The target was a bacterial nuclear transport factor 2 family protein.

Target sequence: MPVTTTILLSASLLALPTAVTANTADAASDDHAAVRAAVLDYVEGIYEVTPERIERSVHPELAKVGWGRDAEGNYNESPMTQQQLVDLAGSYNKDGRIPADAPKEIEVYDVLDKTASVKLTAAWGIDYMHLVKLDGRWMIRNVIWQSHPPQE

Starting binder sequence: MEEVVRAAFEAFRERFGSDLTAELLEEMIQKLIEQHEPPTPSDVISSIEQLGMQSGVYLDEDDKREIAEMVREIFRRA

Predicted structure:
Amino acid sequence: MPVTTTILLSASLLALPTAVTANTADAASDDHAAVRAAVLDYVEGIYEVTPERIERSVHPELAKVGWGRDAEGNYNESPMTQQQLVDLAGSYNKDGRIPADAPKEIEVYDVLDKTASVKLTAAWGIDYMHLVKLDGRWMIRNVIWQSHPPQE
Amino acid sequence: MEEVVRAAFEAFRERFGSDLTAELLEEMIQKLIEQHEPPTPSDVISSIEQLGMQSGVYLDEDDKREIAEMVREIFRRA
């Protein structure tokens, strides 16, 4: 059956050479990885007191607003510019008060060719983020965040 | 009243905010006094939370409770 074996191998080879899923997965994985890397720069830039990681990952015209909950349970609105966030990254954890096991949980909801949507869970609370791809770079364009919801 | 508010912000700075400058605290104190007639303990607690978020000091839930108790005690003794 040597000729029949060749036919069988040809069918297997046809399925094998089409490896199209590997090439497509690499392209999609590259964008997801780049989006994740930008969010890591954001959270690790704050945790590790490295403001330059904020400067490179956050759009200059950042639209950020959040609601921090005080000790009496009241939410207070806090808008923040990109420059204010850079300055915050230089001081927020300077004294090392954030626990070493503080969360850096990144959930990528969707990545398109130009925009992405992400949820970050960090020491300060929950950041809902949208990113934009500009000149081959993924940058955080807006954030709406809040303190962690009450456990009780 | 200004002295009570100042005492609360300085206590916060001493306990939690080694990077906070006297100039920044003064700006926050004057803003608070201008906006309220007079400031309450709750107004000060909210302002300190805003300062922490904008000036970069991390506060957990136990820290926030400690701040609230501290501010209320300072107001009570005034």
């Amino acid at each position: 059956m040597p000729v029949t074996t060749t036919i069988l191998l040809s069918a297997s080879l046809l399925a094998l050479p089409t490896a199209v899923t590997a090439n497509t997965a690499d392209a999609a994985s590259d964008d997801h990885a780049a989006v994740r890397a930008a969010v890591l720069d954001y959270v690790e830039g704050i945790y590790e007191v490295t403001p330059e990681r904020i400067e490179r990952s956050v759009h200059p015209e950042l639209a950020k607003v959040g609601w921090g909950r005080d000790a009496e349970g009241n939410y207070n609105e806090s808008p923040m510019t990109q420059q204010q966030l850079v300055d915050l990254a230089g001081s927020y954890n300077k004294d090392g008060r954030i626990p070493a096991d503080a969360p850096k949980e990144i959930e990528v909801y969707d990545v398109l060719d130009k925009t992405a949507s992400v949820k970050l869970t960090a020491a300060w609370g929950i950041d809902y983020m949208h990113l934009v791809k500009l000149d081959g770079r993924w940058m955080i364009r807006n954030v709406i965040w809040q303190s962690h919801p009450p456990q009780e | 009243m200004e002295e009570v508010v100042r005492a609360a912000f300085e206590a916060f700075r001493e306990r939690f905010g080694s990077d906070l400058t006297a100039e920044l605290l003064e700006e926050m104190i004057q803003k608070l006094i201008e906006q309220h007639e007079p400031p309450t303990p709750s107004d000060v607690i909210s302002s300190i939370e805003q300062l922490g978020m904008q000036s970069g000091v991390y506060l957990d839930e136990d820290d926030k409770r400690e701040i609230a108790e501290m501010v209320r005690e300072i107001f009570r003794r005034a």

All structures and outcomes described here were predicted rather than measured, and may not reflect real binding.

With Ser46→Asn, the binder was predicted to grip the target less well than the starting design, which remained the incumbent. Ser46, in helix 3, had donated a hydrogen bond to target Asp70, whereas the mutant could not be placed reliably on the target. The longer amide may have been unable to reproduce the geometry of the small hydroxyl.

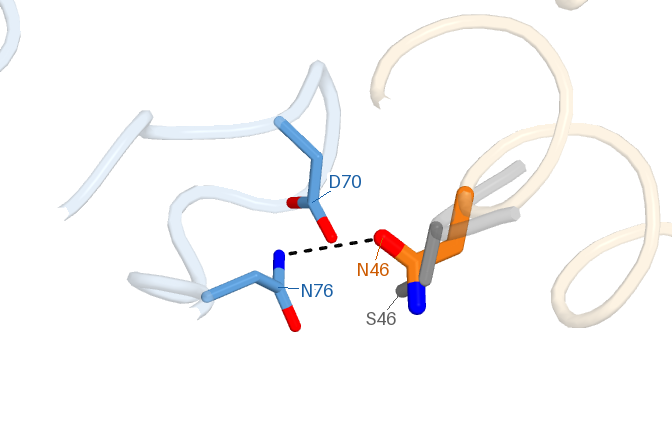
Ser46→Asn, with the old side chain in gray, the new one in orange, and target Asp70 and Asn76 in blue. Each close-up shows one of several predicted models, with close polar atoms joined by dashes; a bond that most other predictions lack is treated as absent in the text.

By the model's reckoning, the Arg15→His mutant was about as good a binder as the incumbent. The substitution removed a positive charge in helix 1 from beside target Arg97, but binder Asp19 now lay near the similarly charged target Asp95. One repulsion may have replaced another, and Arg15 was kept.

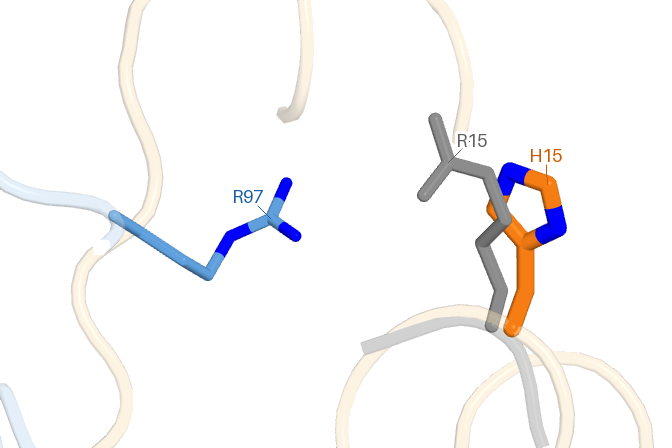
Arg15→His, shown with target Arg97.

Mutant Leu24→Ala, assessed against the target, showed essentially no change in computed affinity. Neither side chain made steady contact with the target from this position in helix 2. A backbone hydrogen bond between binder Tyr58 and target Tyr92 disappeared without evident cost, and the substitution was not adopted.

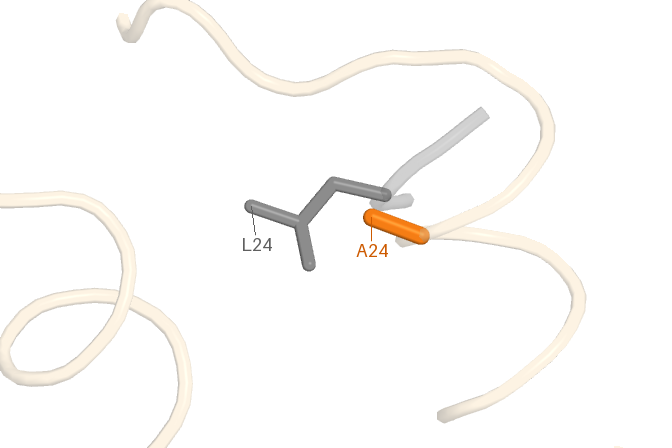
Leu24→Ala, with no target residue close enough to be drawn.

With Lys64→Asn, the modelled grip was about the same. In helix 4, asparagine preserved the contact with target Ala71 but lost the lysine's hydrogen bond to the backbone of target Arg69. Binder Tyr58 also lost its backbone bond to target Tyr92, and binder Asp19 approached target Asp95. New contacts from binder Ile45 to target Ala71 and Glu72 may have compensated. Lys64 was retained.

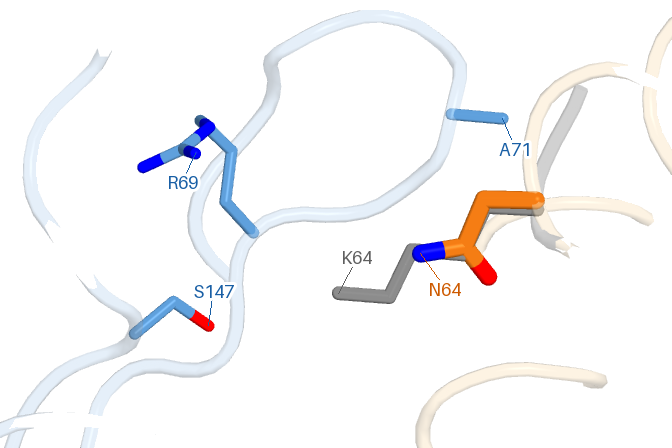
Lys64→Asn, shown with target Arg69, Ala71 and Ser147.

The model rated the Tyr58→Trp mutant a weaker binder than the incumbent. From a binder loop, Tyr58 had nestled against target Tyr92, Arg97, Ile98 and Ala123, with a hydrogen bond joining its backbone to that of Tyr92. Tryptophan yielded no dependable bound arrangement, suggesting that its fused rings were too large for the site.

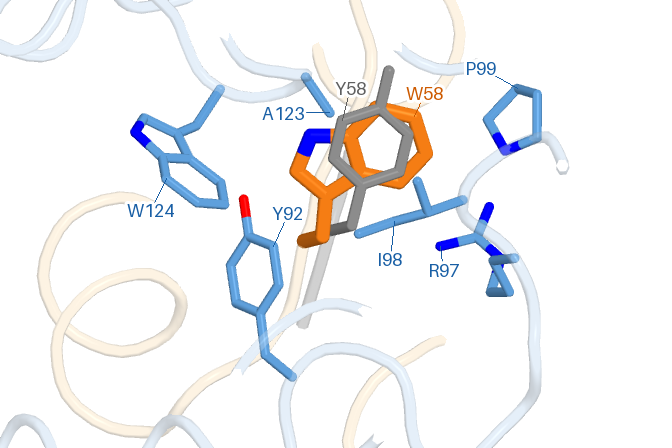
Tyr58→Trp, shown with target Tyr92, Arg97, Ile98, Pro99, Ala123 and Trp124.

Mutant Tyr58→Asp registered a loss in predicted affinity. The tyrosine's contacts gave way to an uncertain binding mode. Although target Arg97 offered an opposite charge, a short carboxylate would probably have left the ring's space unfilled and been costly to shield from water.

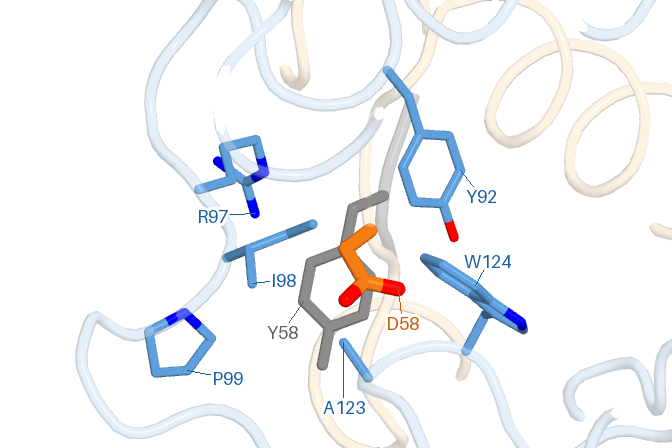
Tyr58→Asp, laid onto the incumbent's pose, with target Tyr92, Arg97, Ile98, Pro99, Ala123 and Trp124.

With Tyr58→Met, the binder was expected to hold the target less firmly. No trustworthy complex emerged, so hydrophobicity alone appeared insufficient here. A flexible chain may have been a poor replacement for the flat ring that had lain against target Tyr92 and Arg97, and Tyr58 stayed.

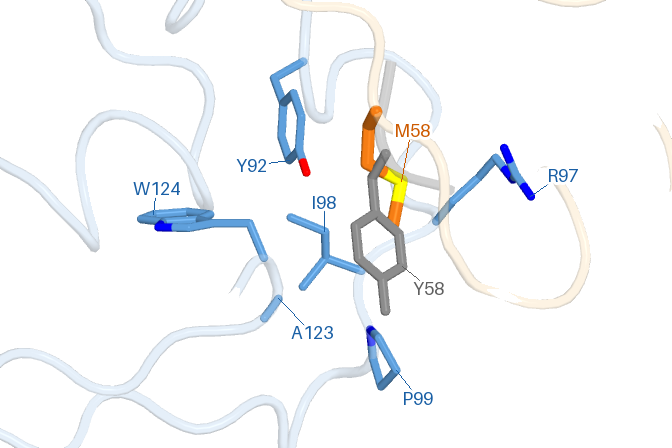
Tyr58→Met, shown with target Tyr92, Arg97, Ile98, Pro99, Ala123 and Trp124.

As modelled, the Ser42→Asn mutant was a weaker binder than the incumbent. Ser42, in helix 3, had formed a hydrogen bond with target Glu72, and its replacement left the binder's position in doubt. Since asparagine can also donate hydrogen bonds, its size or an effect on the helix seemed the likelier cause.

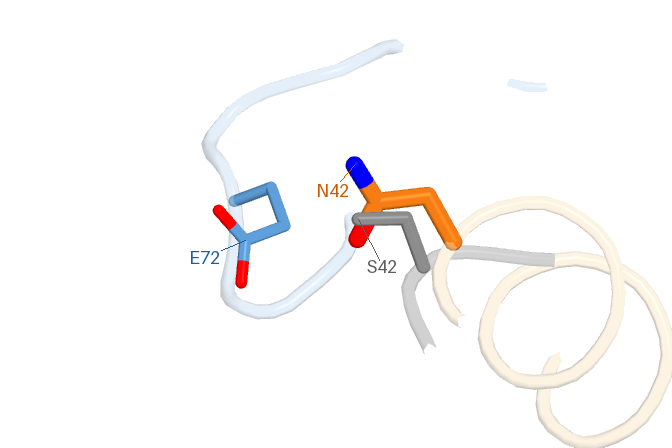
Ser42→Asn, shown with target Glu72.

For mutant Glu49→Arg, the calculation returned a loss in affinity. Glu49, in helix 3, had rested against target Asp70, so a positive charge might have seemed complementary, yet the mutant had no well-defined placement. Arginine may have been too long, or repelled by the neighbouring target Arg69.

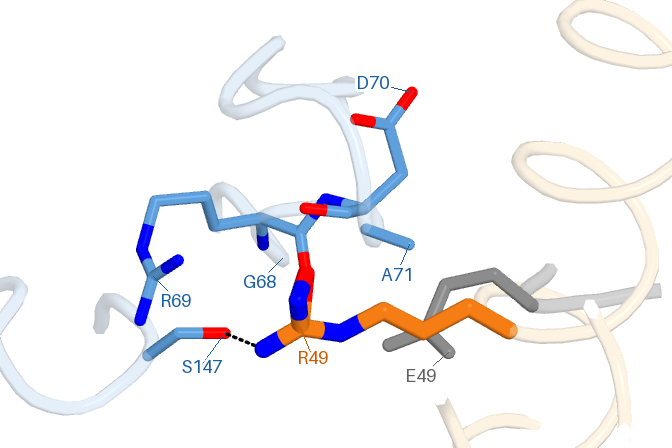
Glu49→Arg, shown with target Gly68, Arg69, Asp70, Ala71 and Ser147.

With Glu61→Tyr, the binder was predicted to grip about as well as before. The salt bridge from this helix 4 position to target Arg69 was lost, as was the backbone bond between binder Tyr58 and target Tyr92, and the new tyrosine found no steady partner. The bridge thus appeared dispensable in this background, although Glu61 was kept.

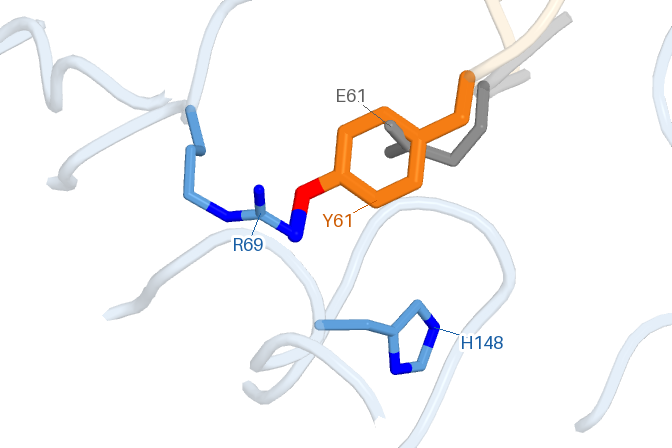
Glu61→Tyr, shown with target Arg69 and His148.

By the model's estimate, the Asp63→Glu mutant bound more weakly than the incumbent. Asp63, in helix 4, had formed a salt bridge with target Arg97, but with glutamate the complex could not be reliably resolved. Because the charge was unchanged, the extra methylene may have put the carboxylate out of register.

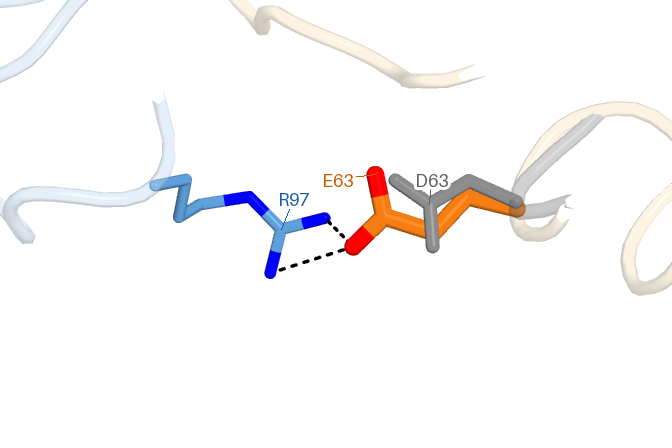
Asp63→Glu, shown with target Arg97.

Mutant Gln54→Tyr showed a gain in predicted affinity and became the incumbent. Gln54, in helix 3, had only grazed target Ser78, Pro79 and Met80. Tyrosine lay against target Ser78 and Gln84 and hydrogen-bonded to the backbone of Pro79, while binder Tyr58 gained contact with target Pro99. A rigid ring with a polar tip probably suited this partly polar, underused surface.

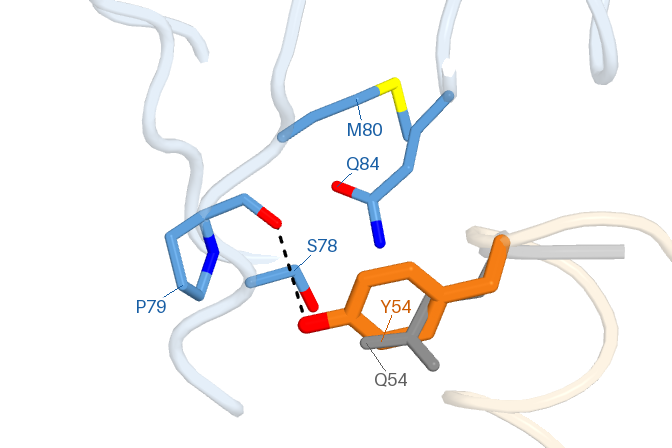
Gln54→Tyr, shown with target Ser78, Pro79, Met80 and Gln84.

With Glu61→Phe, the computed grip was worse than that of the new incumbent. Phenylalanine could not maintain the salt bridge to target Arg69, and the binding mode became uncertain. Loss of the bridge was an incomplete explanation, since tyrosine had been tolerated here. Either the missing hydroxyl or the background, now containing Tyr54, could have mattered.

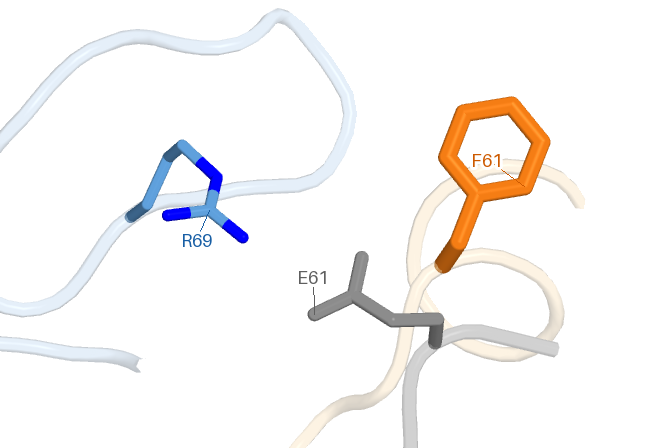
Glu61→Phe, laid onto the incumbent's pose, with target Arg69.

The model rated the Met53→Phe mutant a far stronger binder than the incumbent, which it replaced. Methionine in helix 3 had leaned on target Trp145, whereas phenylalanine also reached target Ser78, Met80 and Leu88, probably filling a largely hydrophobic site more completely. Hydrogen bonds formed from binder Gln50 to target Ser78 and between the backbones of binder Gly56 and target Tyr92, and binder Asp60 made a salt bridge with target Arg97. In exchange, binder Phe16 left Arg97, and binder Ser55 and Tyr58 lost their backbone bonds to target Ser91 and Tyr92, respectively.

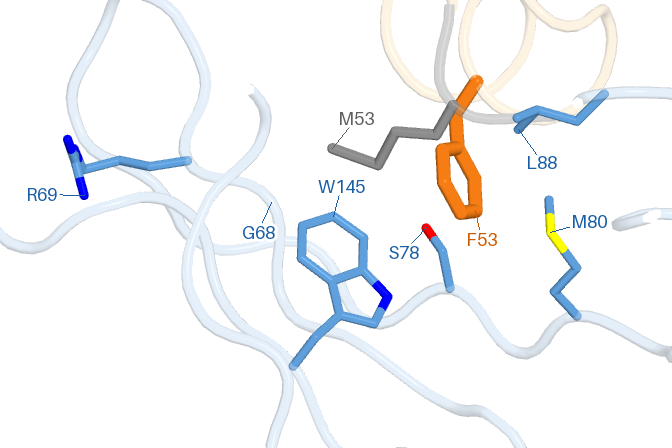
Met53→Phe, shown with target Gly68, Arg69, Ser78, Met80, Leu88 and Trp145.

For mutant Glu49→Val, the calculation returned a gain in affinity, and the substitution was carried forward. Valine kept the contact with target Asp70, although the glutamate's hydrogen bond to the backbone of target Ala71 was lost, along with that from binder Ser46 to Asp70. Taken with the arginine result, this suggested that a compact, neutral side chain relieved repulsion from Asp70 without crowding the site.

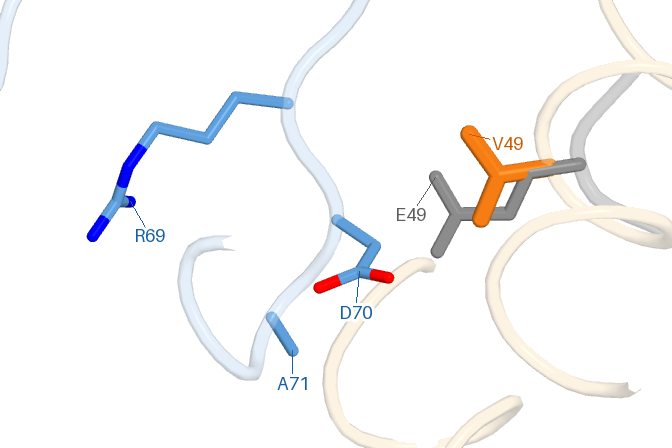
Glu49→Val, shown with target Arg69, Asp70 and Ala71.

With Ile45→Trp, the binder was predicted to grip the target far less well. Ile45, in helix 3, had sat against target Asp70, and the mutant gave no credible docked structure. The bulky indole may have collided with the target segment from Asp70 to Glu72, and isoleucine was retained.

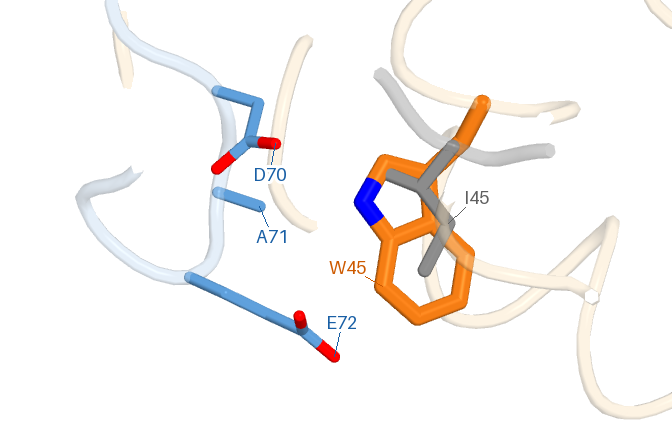
Ile45→Trp, shown with target Asp70, Ala71 and Glu72.

By the model's reckoning, the Leu20→Val mutant was a stronger binder than the incumbent and succeeded it. Neither residue at this loop position touched the target consistently, so the contacts did not explain the gain. An indirect effect on the binder's own fold was possible.

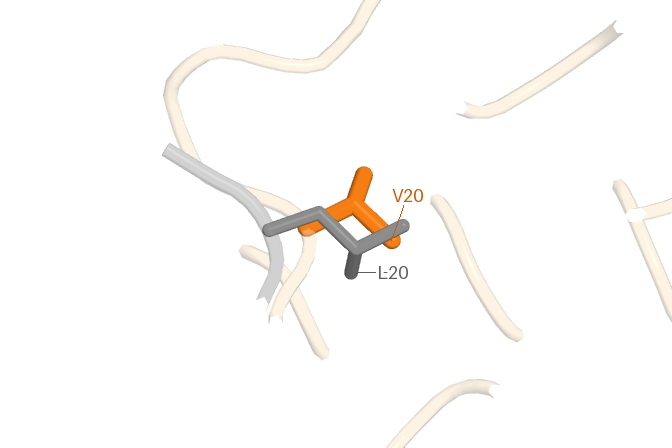
Leu20→Val, with no target residue close enough to be drawn.

Mutant Tyr58→Phe showed no appreciable change in computed affinity and was not adopted. Like tyrosine, phenylalanine rested against target Tyr92, Arg97 and Ile98 and hydrogen-bonded through its backbone to Arg97. Given the earlier losses with tryptophan, aspartate and methionine, the six-membered aromatic ring appeared to matter more than its hydroxyl.

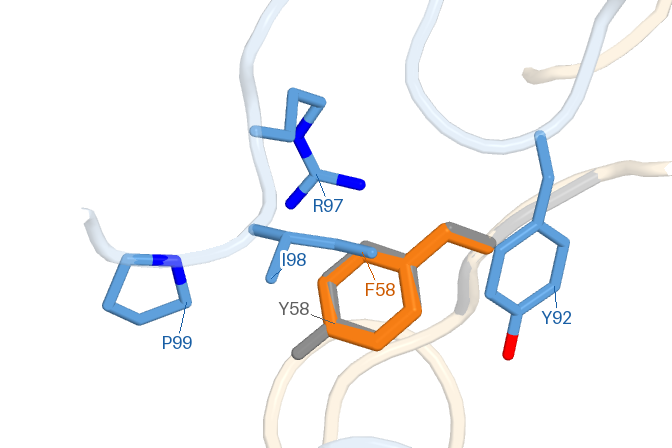
Tyr58→Phe, shown with target Tyr92, Arg97, Ile98 and Pro99.

The best design of the series carried Leu20→Val/Glu49→Val/Met53→Phe/Gln54→Tyr. It was predicted to bind far better than the starting design, and its interface was modelled with confidence.

Final binder sequence: MEEVVRAAFEAFRERFGSDVTAELLEEMIQKLIEQHEPPTPSDVISSIVQLGFYSGVYLDEDDKREIAEMVREIFRRA

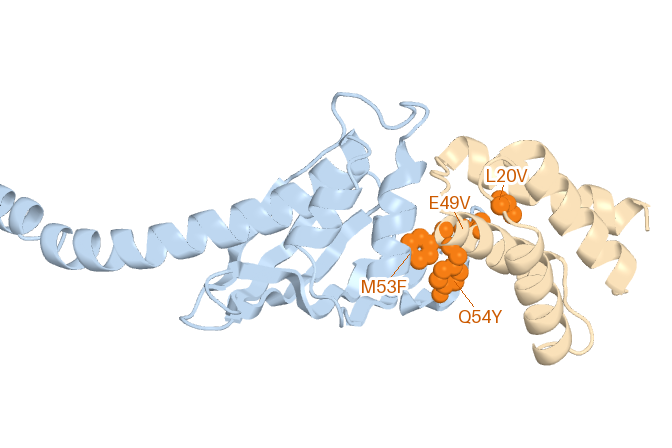
The final complex, with the target in pale blue, the binder in pale orange, and the side chains that differ from the start as orange spheres.

Overall, the predictions favored an interface built around aromatic binder residues: Phe53 against target Met80, Leu88 and Trp145, Tyr54 along target Ser78 and Pro79, and tyrosine or phenylalanine at position 58 against target Tyr92, Arg97 and Ile98. Beside target Asp70, they preferred the aliphatic binder residues Ile45 and Val49, and away from the interface they preferred Val20, for reasons that remained unclear.

Polar contacts surrounded these positions in the final model. Binder Ser42 and Ser46 now hydrogen-bonded to target Asn74 and Asn76, respectively, and binder Gln50 to the target strand from Asn76 to Ser78. Binder Asp60 and Asp63 paired with target Arg97, binder Asp19 with target Lys94, and binder Arg72 with target Glu72, although of these charged binder residues only Asp63 was varied. The predictions disfavored enlarging either serine to asparagine, lengthening Asp63 to glutamate, replacing the six-membered ring at position 58, and introducing tryptophan at 45, arginine at 49 or phenylalanine at 61.